The starting design is a 116-residue nanobody (VHH) modelled against the bacterial nitrogen regulatory protein P-II. Residues are numbered sequentially along each chain, without an antibody numbering scheme.

Target sequence: MFLIQAIIRPEKMAEVTDALAEADIQALTKVPVIGRGRQSGLKVGDICYKELPKEMIMTVVEDYMKDDAVQTIIKTARVGEGNRGDGRVFVIPVAESYNIRTGEQDDE

Starting nanobody: QVQLQESGGGLVQAGGSLRLSCVASGRDSNLPAMVWFRQAPGKERKFVAAIRNERLYYAESVKGRFTISRDNAKNTVHLQMNSLKPEDTAVYYCHSGEGFFGDRYWGKGTQVTVSS

Predicted structure:
């Protein structure tokens, strides 16, 4: 199984989470983060904001769902046909997973 | 608490067919996804097929030969296995699991043996 970790624009969060729910990926965790990229940041008057608010989504999916999860996030998180700052999706293999309630390892 | 029970395994000759069933029972037994895995002796457990709401997923090795279906009224999932090959010999496990915080359930498995 894979941990899907996506850093996206905050204004895209609702659309992304709705689309994930339609793809039967309902369980997720949202984490507010601050991102700094290679760009100059955002200028507002004379002030340059080099660090911008972003949202991180974390969800765990079975292997057969991985492509659907990734494509759903990419399709809905992008602005138009894609813009700088739209974000990134990491696909992280889960070596071991444990249920805290039972103490049992999930993935055998 | 959900319990998964497989049935329908057995011995069959190559080219034959079997139909496996997995019944979910217990509290909150209406699961959105049901998955079949198989494990050959000395091998790792491998994905076979899944049904997730109305979406169907198949491993490439079984596509066109196996068909997964669900009877929601009976909380039962079926795996119709046609054109069986000796390579299909394994213990077949029913599985259900959801997302980041969901509980994960495994059946005890049913043996399928395909003789040449």
């Amino acid at each position: 199984m894979f941990l899907i970790q996506a850093i996206i624009r905050p204004e895209k969060m609702a659309e992304v989470t709705d689309a994930l729910a339609e793809a039967d990926i309902q369980a997720l965790t949202k984490v507010p983060v601050i991102g700094r990229g290679r760009q100059s940041g955002l200028k507002v008057g004379d002030i340059c904001y080099k660090e911008l608010p972003k949202e991180m989504i974390m969800t765990v999916v079975e292997d057969y769902m991985k492509d659907d999860a990734v494509q759903t996030i990419i399709k809905t998180a992008r602005v138009g046909e894609g813009n700088r700052g739209d974000g990134r999706v990491f696909v992280i293999p889960v070596a071991e997973s444990y249920n805290i309630r039972t103490g049992e390892q999930d993935d055998e | 608490q959900v319990q998964l029970q497989e049935s329908g395994g057995g011995l069959v000759q190559a080219g034959g067919s079997l139909r496996l069933s997995c019944v979910a029972s217990g509290r909150d037994s209406n699961l959105p996804a049901m998955v079949w895995f198989r494990q050959a002796p000395g091998k790792e457990r491998k994905f076979v097929a899944a049904i997730r709401n109305e979406r169907l997923y198949y491993a490439e090795s079984v596509k066109g030969r196996f068909t997964i279906s669900r009877d929601n009224a009976k909380n039962t999932v079926h795996l119709q296995m046609n054109s069986l090959k000796p390579e299909d010999t394994a213990v077949y496990y029913c599985h259900s699991g959801e997302g980041f915080f969901g509980d994960r359930y495994w059946g005890k498995g049913t043996q399928v043996t395909v003789s040449s």

All structures and outcomes described here are computed from predicted complexes and their interfaces, and none is measured.

Binder residues V35 (CDR1), F47 (framework), A50 and Y57 (both CDR2) gather around Y64 on a target helix, and Y57 also hydrogen-bonds to target D68. From CDR2, R52, N53 and R55 engage the acidic stretch around target E22 and D24. In CDR3, F100 lies against target T59 and V60, while H95 hydrogen-bonds to target E62. Binder D103 pairs with target N99 and R101, and binder R104 forms salt bridges with target E62 and D107. This design is the initial reference, and each variant is built on, and compared with, the best design so far.

With G97W/F101Y, both in CDR3, computed binding goes up sharply. Binder G97 has no side chain and no stable contact, whereas the tryptophan spreads over target M1, V60, V61 and E62. At binder position 101, phenylalanine only grazes target T29, and the hydroxyl of tyrosine adds a hydrogen bond to it. Binder R104 also gains a hydrogen bond to the backbone of target D107. Covering a largely nonpolar patch and satisfying a polar group could both help, and their shares cannot be separated. The variant becomes the reference.

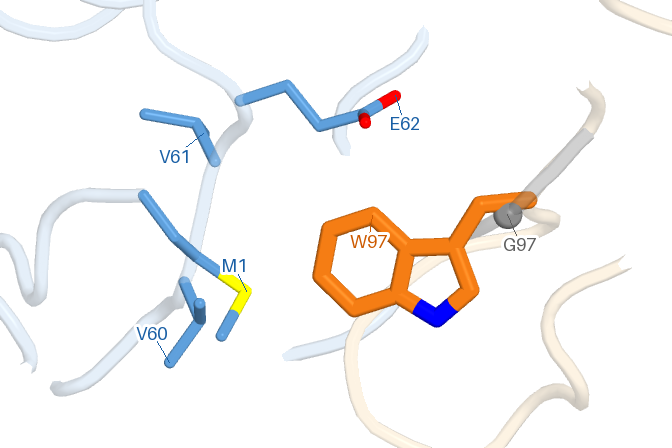
G97W beside target M1, V60, V61 and E62, with the old side chain in gray, the new one in orange and target residues in blue. Dashes in these pictures mark polar contacts in a single prediction; a bond that most other predictions lack is treated as absent in the text.

H95V/D103S, also in CDR3, ranks far lower. In the reference, binder H95 hydrogen-bonds to target E62, and binder D103 has a hydrogen bond to target N99 and a salt bridge with target R101. Valine cannot hydrogen-bond through its side chain, and serine is short and uncharged. The variant yields no reliable binding pose, so the importance of these polar pairings is an inference that cannot be pinned on either one. Neither substitution is kept.

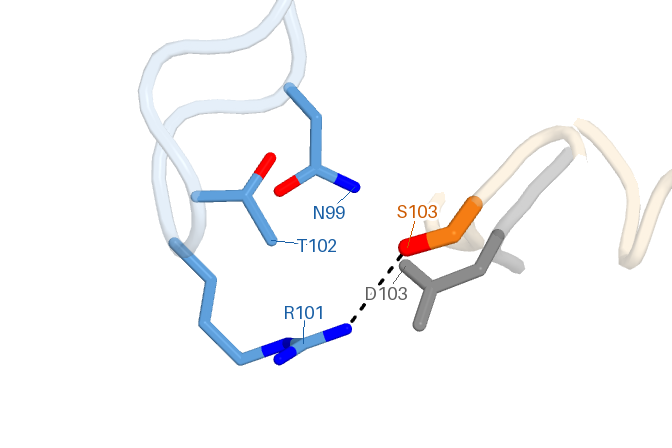
D103S with target N99, R101 and T102.

The CDR2 pair N53S/E54H ranks higher. Binder N53 hydrogen-bonds to target D24, and serine maintains a link through its backbone. Binder E54 has no stable contact, and histidine only brushes D24, while binder Y57 now also packs against target D68. These modest changes explain little, but removing a negative charge next to target E22 and D24 plausibly eases repulsion. Both substitutions pass into the reference.

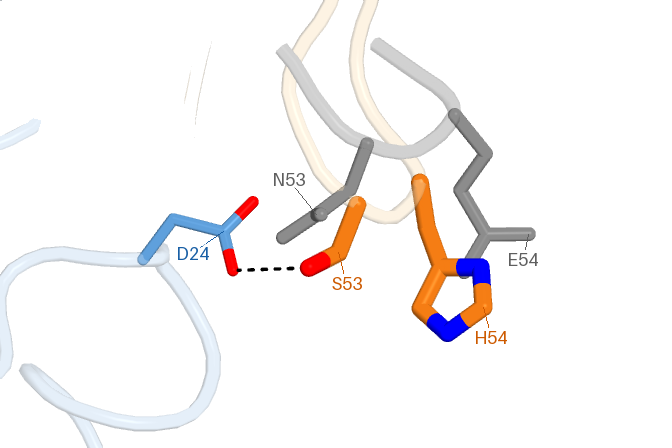
N53S and E54H near target D24.

Computed binding drops steeply with A50V/Y101L. Valine at binder position 50 touches target Y64 as alanine does, but binder Y57 loses its packing on that ring and binder R52 loses a hydrogen bond to it. The branched side chain may be crowding its neighbors. In CDR3, leucine cannot reproduce the hydrogen bond from Y101 to target T29 and makes only a glancing contact. Either change could account for the drop, and the reference stands.

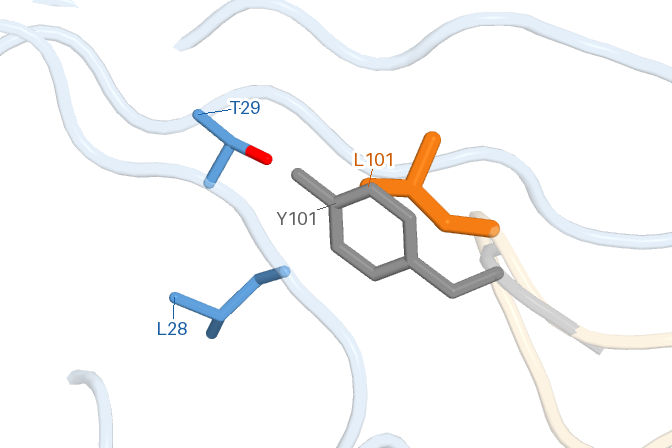
Y101L beside target L28 and T29.

S53D/G99S leaves the ranking essentially unchanged. Aspartate retains the backbone hydrogen bond from binder position 53 to target D24 but brings like charges close together. New hydrogen bonds from binder H54 and the R55 backbone to D24 may offset that cost. In CDR3, serine at position 99 skims target A27 just as glycine does. The variant is not adopted.

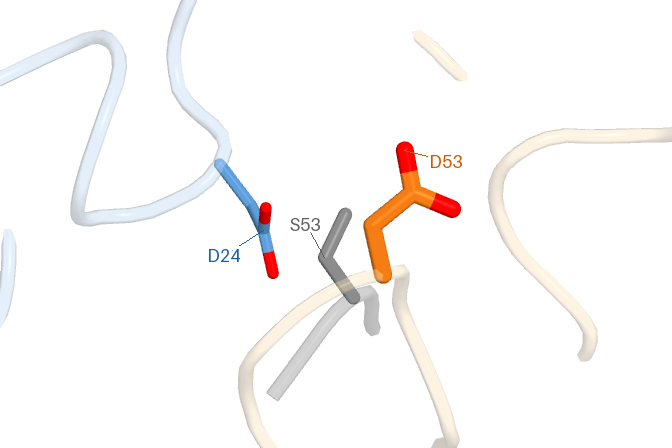
S53D next to target D24.

A50F alone sends computed binding far down. Binder A50 sits against target Y64, and with phenylalanine in its place no dependable pose emerges. The likely reason is that the space beside Y64 has room for a methyl group but not for another ring, which also fits the disturbance seen with valine. Alanine stays.

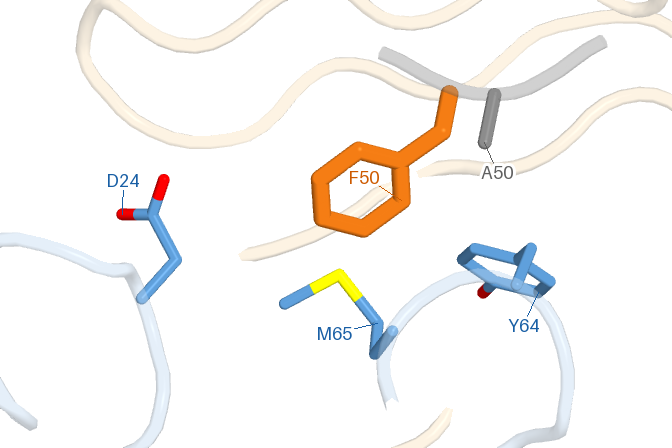
A50F with target D24, Y64 and M65.

S53R/Y101R ranks well below the reference. Arginine at binder position 53 rests against target D24, but it forms no salt bridge and the backbone hydrogen bond is gone. Arginine at binder position 101 gives up the bond to target T29 and finds no lasting partner. Adding positive charge against an acidic surface is apparently not enough when existing hydrogen bonds are lost. Both substitutions are discarded.

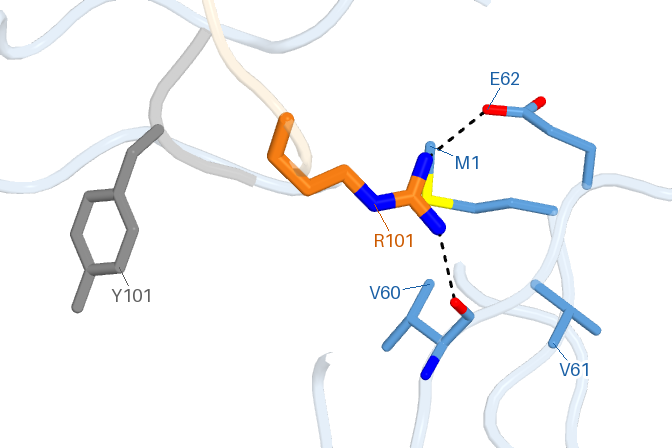
Y101R with target M1, V60, V61 and E62, shown with the old binder laid onto the new pose.

For S53D/E98Q, computed binding holds about level. Binder D53 again keeps the backbone hydrogen bond to target D24 despite their like charges, and H54 and R55 again add bonds to D24. In CDR3, E98 has only a faint contact with target A27 and glutamine has no persistent one, so this side chain seems to contribute little. The reference is unchanged.

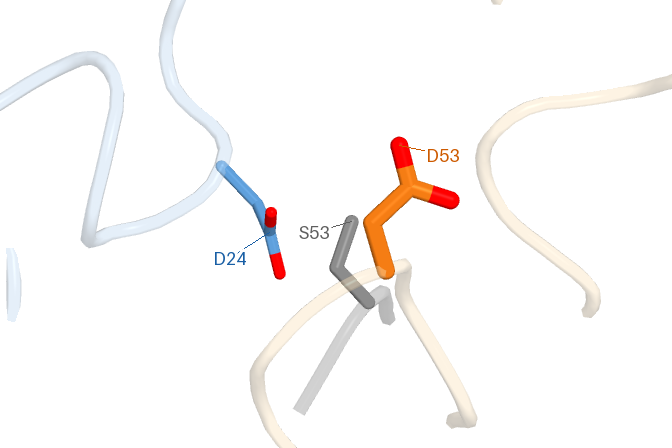
S53D, from the S53D/E98Q variant, beside target D24.

S53A/F100Y ranks about the same as the reference. Alanine preserves the backbone hydrogen bond to target D24, suggesting that binder position 53 works mainly through its main chain. Binder F100 lies on target A27, T59 and V60, and tyrosine extends that footprint to L28 and T29, with a hydrogen bond to T29. Binder H54 also gains a bond to D24. The extra contacts bring no predicted benefit, and the variant is set aside.

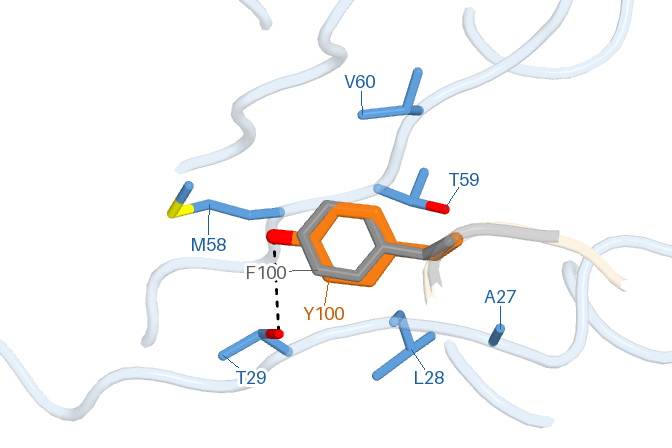
F100Y among target A27, L28, T29, M58, T59 and V60.

R52I/Y101F brings a large fall in computed binding. Isoleucine still packs on target D24 and M65, but it cannot make the hydrogen bonds that binder R52 donates to the D24 backbone and to target Y64. Phenylalanine at binder position 101 lies on target A27 and L28 without the bond to T29. The damage extends further, as binder S53 loses its bond to D24 and binder H95 its bond to target E62. New contacts from binder W97 to Y64 and M65 evidently do not compensate. The cause cannot be assigned to one substitution, and neither is retained.

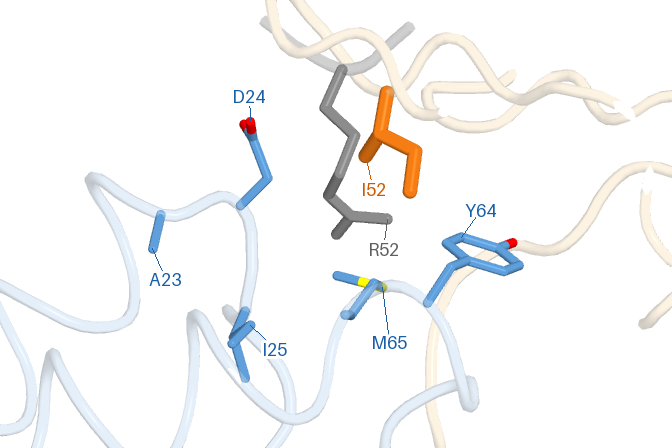
R52I with target A23, D24, I25, Y64 and M65.

Y57R/Y101F ranks lower. Binder Y57 packs on target Y64 and D68 and hydrogen-bonds to D68, whereas arginine lies along Y64 and M65 and forms a salt bridge with D68. Binder R55 loses its own salt bridge to D68, so one ion pair replaces another. The hydrogen bonds from binder R52 to Y64 and from binder S53 to target D24 disappear, and F101 again lacks the bond to target T29. That missing hydroxyl is a plausible contributor, though it is not isolated here. The reference remains in place.

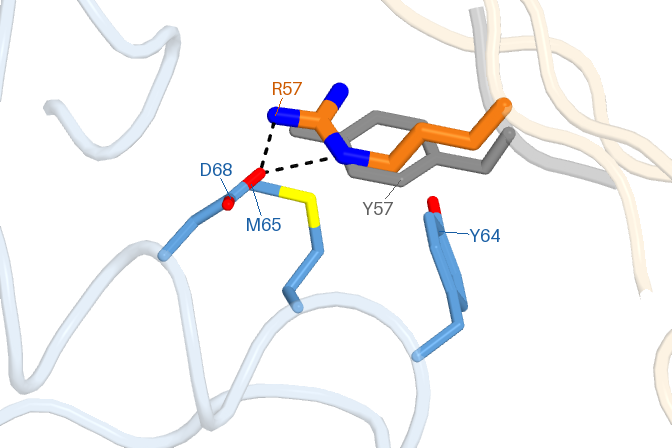
Y57R beside target Y64, M65 and D68.

With V35F/W97V, computed binding goes down heavily. The variant puts a bulky ring in CDR1 where binder V35 meets target Y64, and shrinks the CDR3 tryptophan that covers target V60, V61 and E62. No trustworthy pose results. Crowding at Y64 and loss of the broad tryptophan surface are both reasonable explanations, and neither substitution is carried forward.

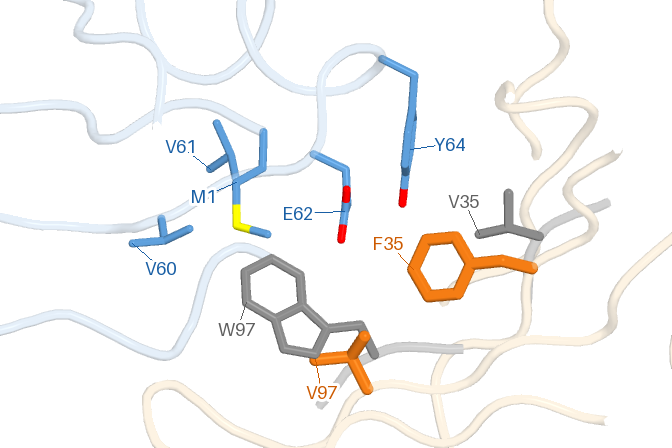
W97V and V35F with target M1, V60, V61, E62 and Y64.

The single substitution F100I ranks higher. Binder F100 touches target A27, T59 and V60, while isoleucine in this model touches only A27. Elsewhere, binder Y101 gains packing on A27, and the binder's framework residue W106 packs on and hydrogen-bonds to target D107. The smaller nonpolar side chain may let CDR3 and its neighbors settle more favorably, since its own contacts do not explain the gain. F100I joins the reference.

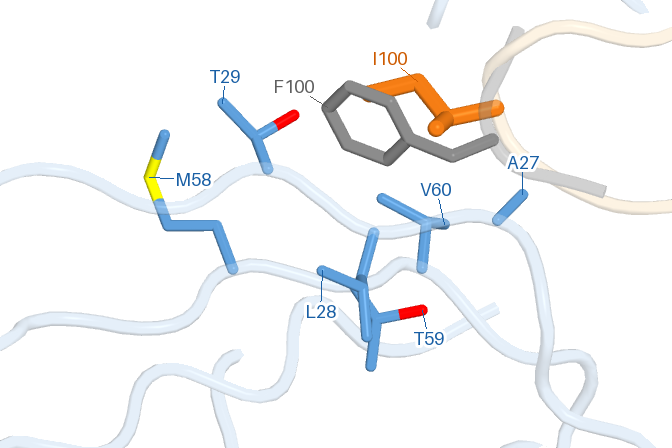
F100I among target A27, L28, T29, M58, T59 and V60.

Computed binding goes up with R52A/Y57R. Alanine at binder position 52 gives up the arginine's hydrogen bonds and its contact with target M65, keeping only a contact with target D24. Arginine at binder position 57, in place of tyrosine, now spans the site: it forms salt bridges with target D24 and D68, hydrogen-bonds to the A23 backbone and packs on Y64 and M65. Binder R55 loses its salt bridge to D68, but binder H54 gains contacts with target A21 and E22, and framework F37 reaches Y64.

The earlier Y57R variant, which ranks lower, retains R52 and lacks Y101, and its R57 does not reach D24. Shortening residue 52 may therefore clear a path for R57, although the variants also differ at positions 100 and 101. The pair is taken into the reference.

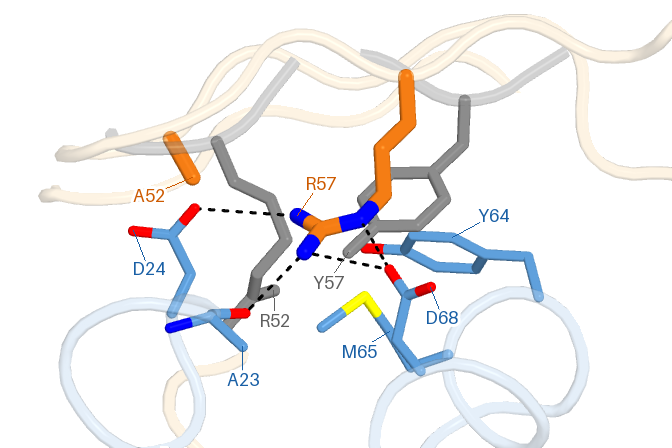
Y57R and R52A with target A23, D24, Y64, M65 and D68.

I100R ranks much lower. In the current reference, binder I100 rests on target V60, whereas arginine holds no steady contact. Binder W97 also leaves V60, Y101 leaves target A27, and F37 leaves target Y64. A long, charged side chain appears poorly suited to this nonpolar patch and seems to unsettle the surrounding packing. Isoleucine is retained.

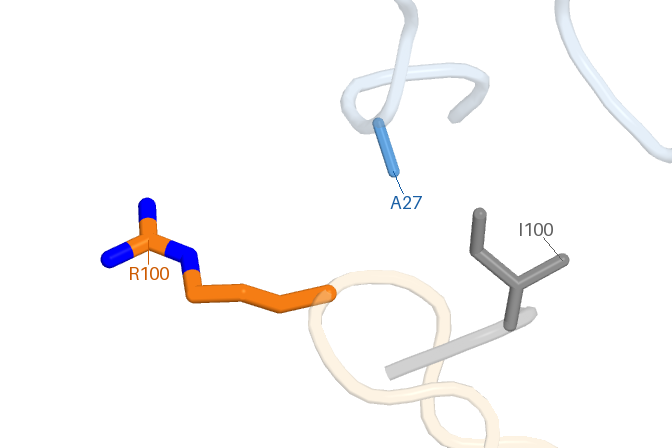
I100R near target A27, shown with the old binder laid onto the new pose.

R55A/G99Y lowers computed binding by a wide margin. Alanine keeps the backbone hydrogen bond from binder position 55 to target D24, but loses the arginine's bond to the E22 backbone and its packing on A23. In CDR3, G99 lightly touches target A27 and V60, and tyrosine packs on A27. Binder Y101 loses A27, W97 shifts from V60 toward target Y64 and M65, and F37 loses Y64. The new ring may displace CDR3, but the missing arginine could matter as much. The variant is not kept.

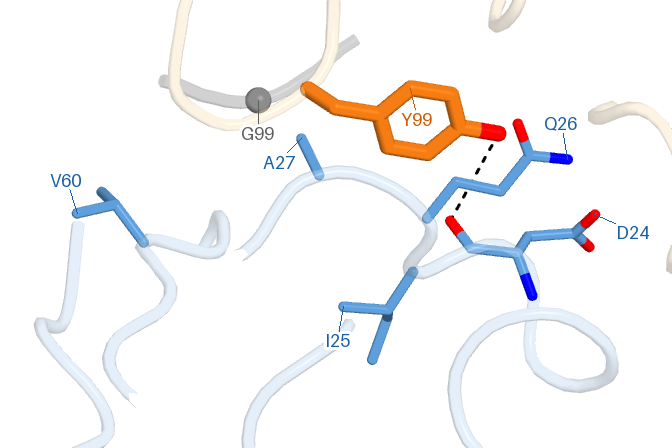
G99Y with target D24, I25, Q26, A27 and V60.

Computed binding goes down with H54G. In the reference, binder H54 hydrogen-bonds to the backbone of target A21, packs on E22 and D24, and bonds to D24 through both side chain and backbone. Glycine sustains none of this, and the neighboring binder residues S53 and R55 lose their backbone bonds to D24 as well. The histidine probably helps hold the CDR2 turn in shape, and glycine's flexibility may add to the loss. H54 stays.

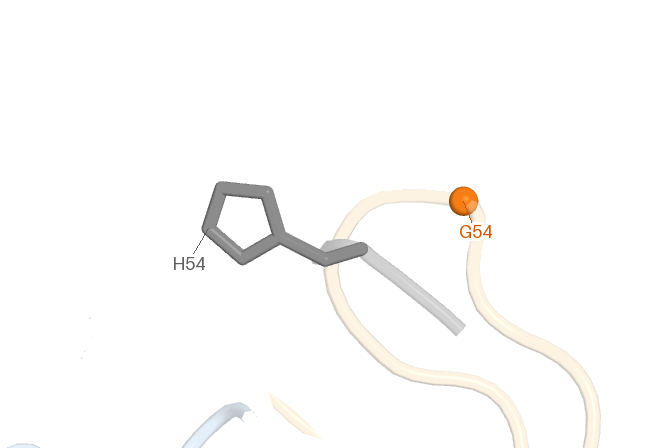
H54G with the old binder laid onto the new pose and no target residue near enough to be drawn.

The best design overall carries R52A/N53S/E54H/Y57R/G97W/F100I/F101Y. It ranks far higher than the starting design, and its interface is predicted with confidence.

Final nanobody: QVQLQESGGGLVQAGGSLRLSCVASGRDSNLPAMVWFRQAPGKERKFVAAIASHRLRYAESVKGRFTISRDNAKNTVHLQMNSLKPEDTAVYYCHSWEGIYGDRYWGKGTQVTVSS

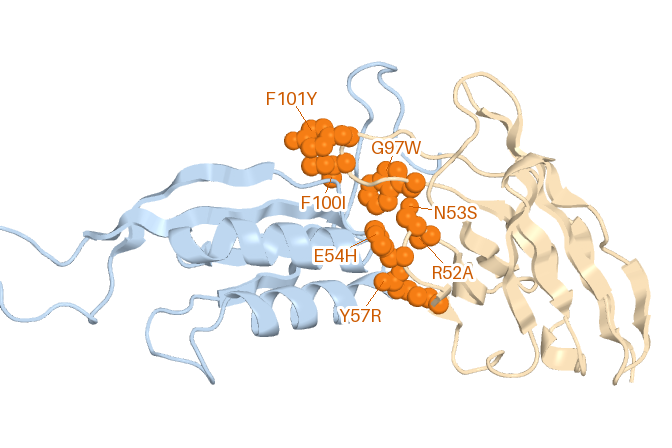
The whole final complex, with the target in pale blue, the binder in pale orange and the side chains that differ from the start as orange spheres.

Around target Y64, the predictions favor a close-fitting nonpolar cradle formed by binder V35, F37, F47 and A50. Position 50 should stay small, and added bulk at 35 is suspect. Against the acidic surface of target E22, D24 and D68, they favor well-placed hydrogen-bond donors and positive charge: histidine at binder position 54, arginine at 55, and arginine at 57 paired with alanine at 52. Binder position 53 works through its backbone and tolerates serine, alanine or aspartate, with no sign of benefit from arginine.

In CDR3, the predictions favor tryptophan at 97 over target V60 to E62, a moderately sized nonpolar residue such as isoleucine at 100, and tyrosine at 101 for the hydrogen bond to target T29. Every variant that replaces this tyrosine ranks lower, though always with another substitution present. Binder H95, D103 and R104 are best left to their polar pairings with target E62, N99, R101 and D107. The changes to avoid are crowding target Y64, placing arginine at binder position 100 and stripping the side chain from position 54, and a large ring at 99 warrants caution.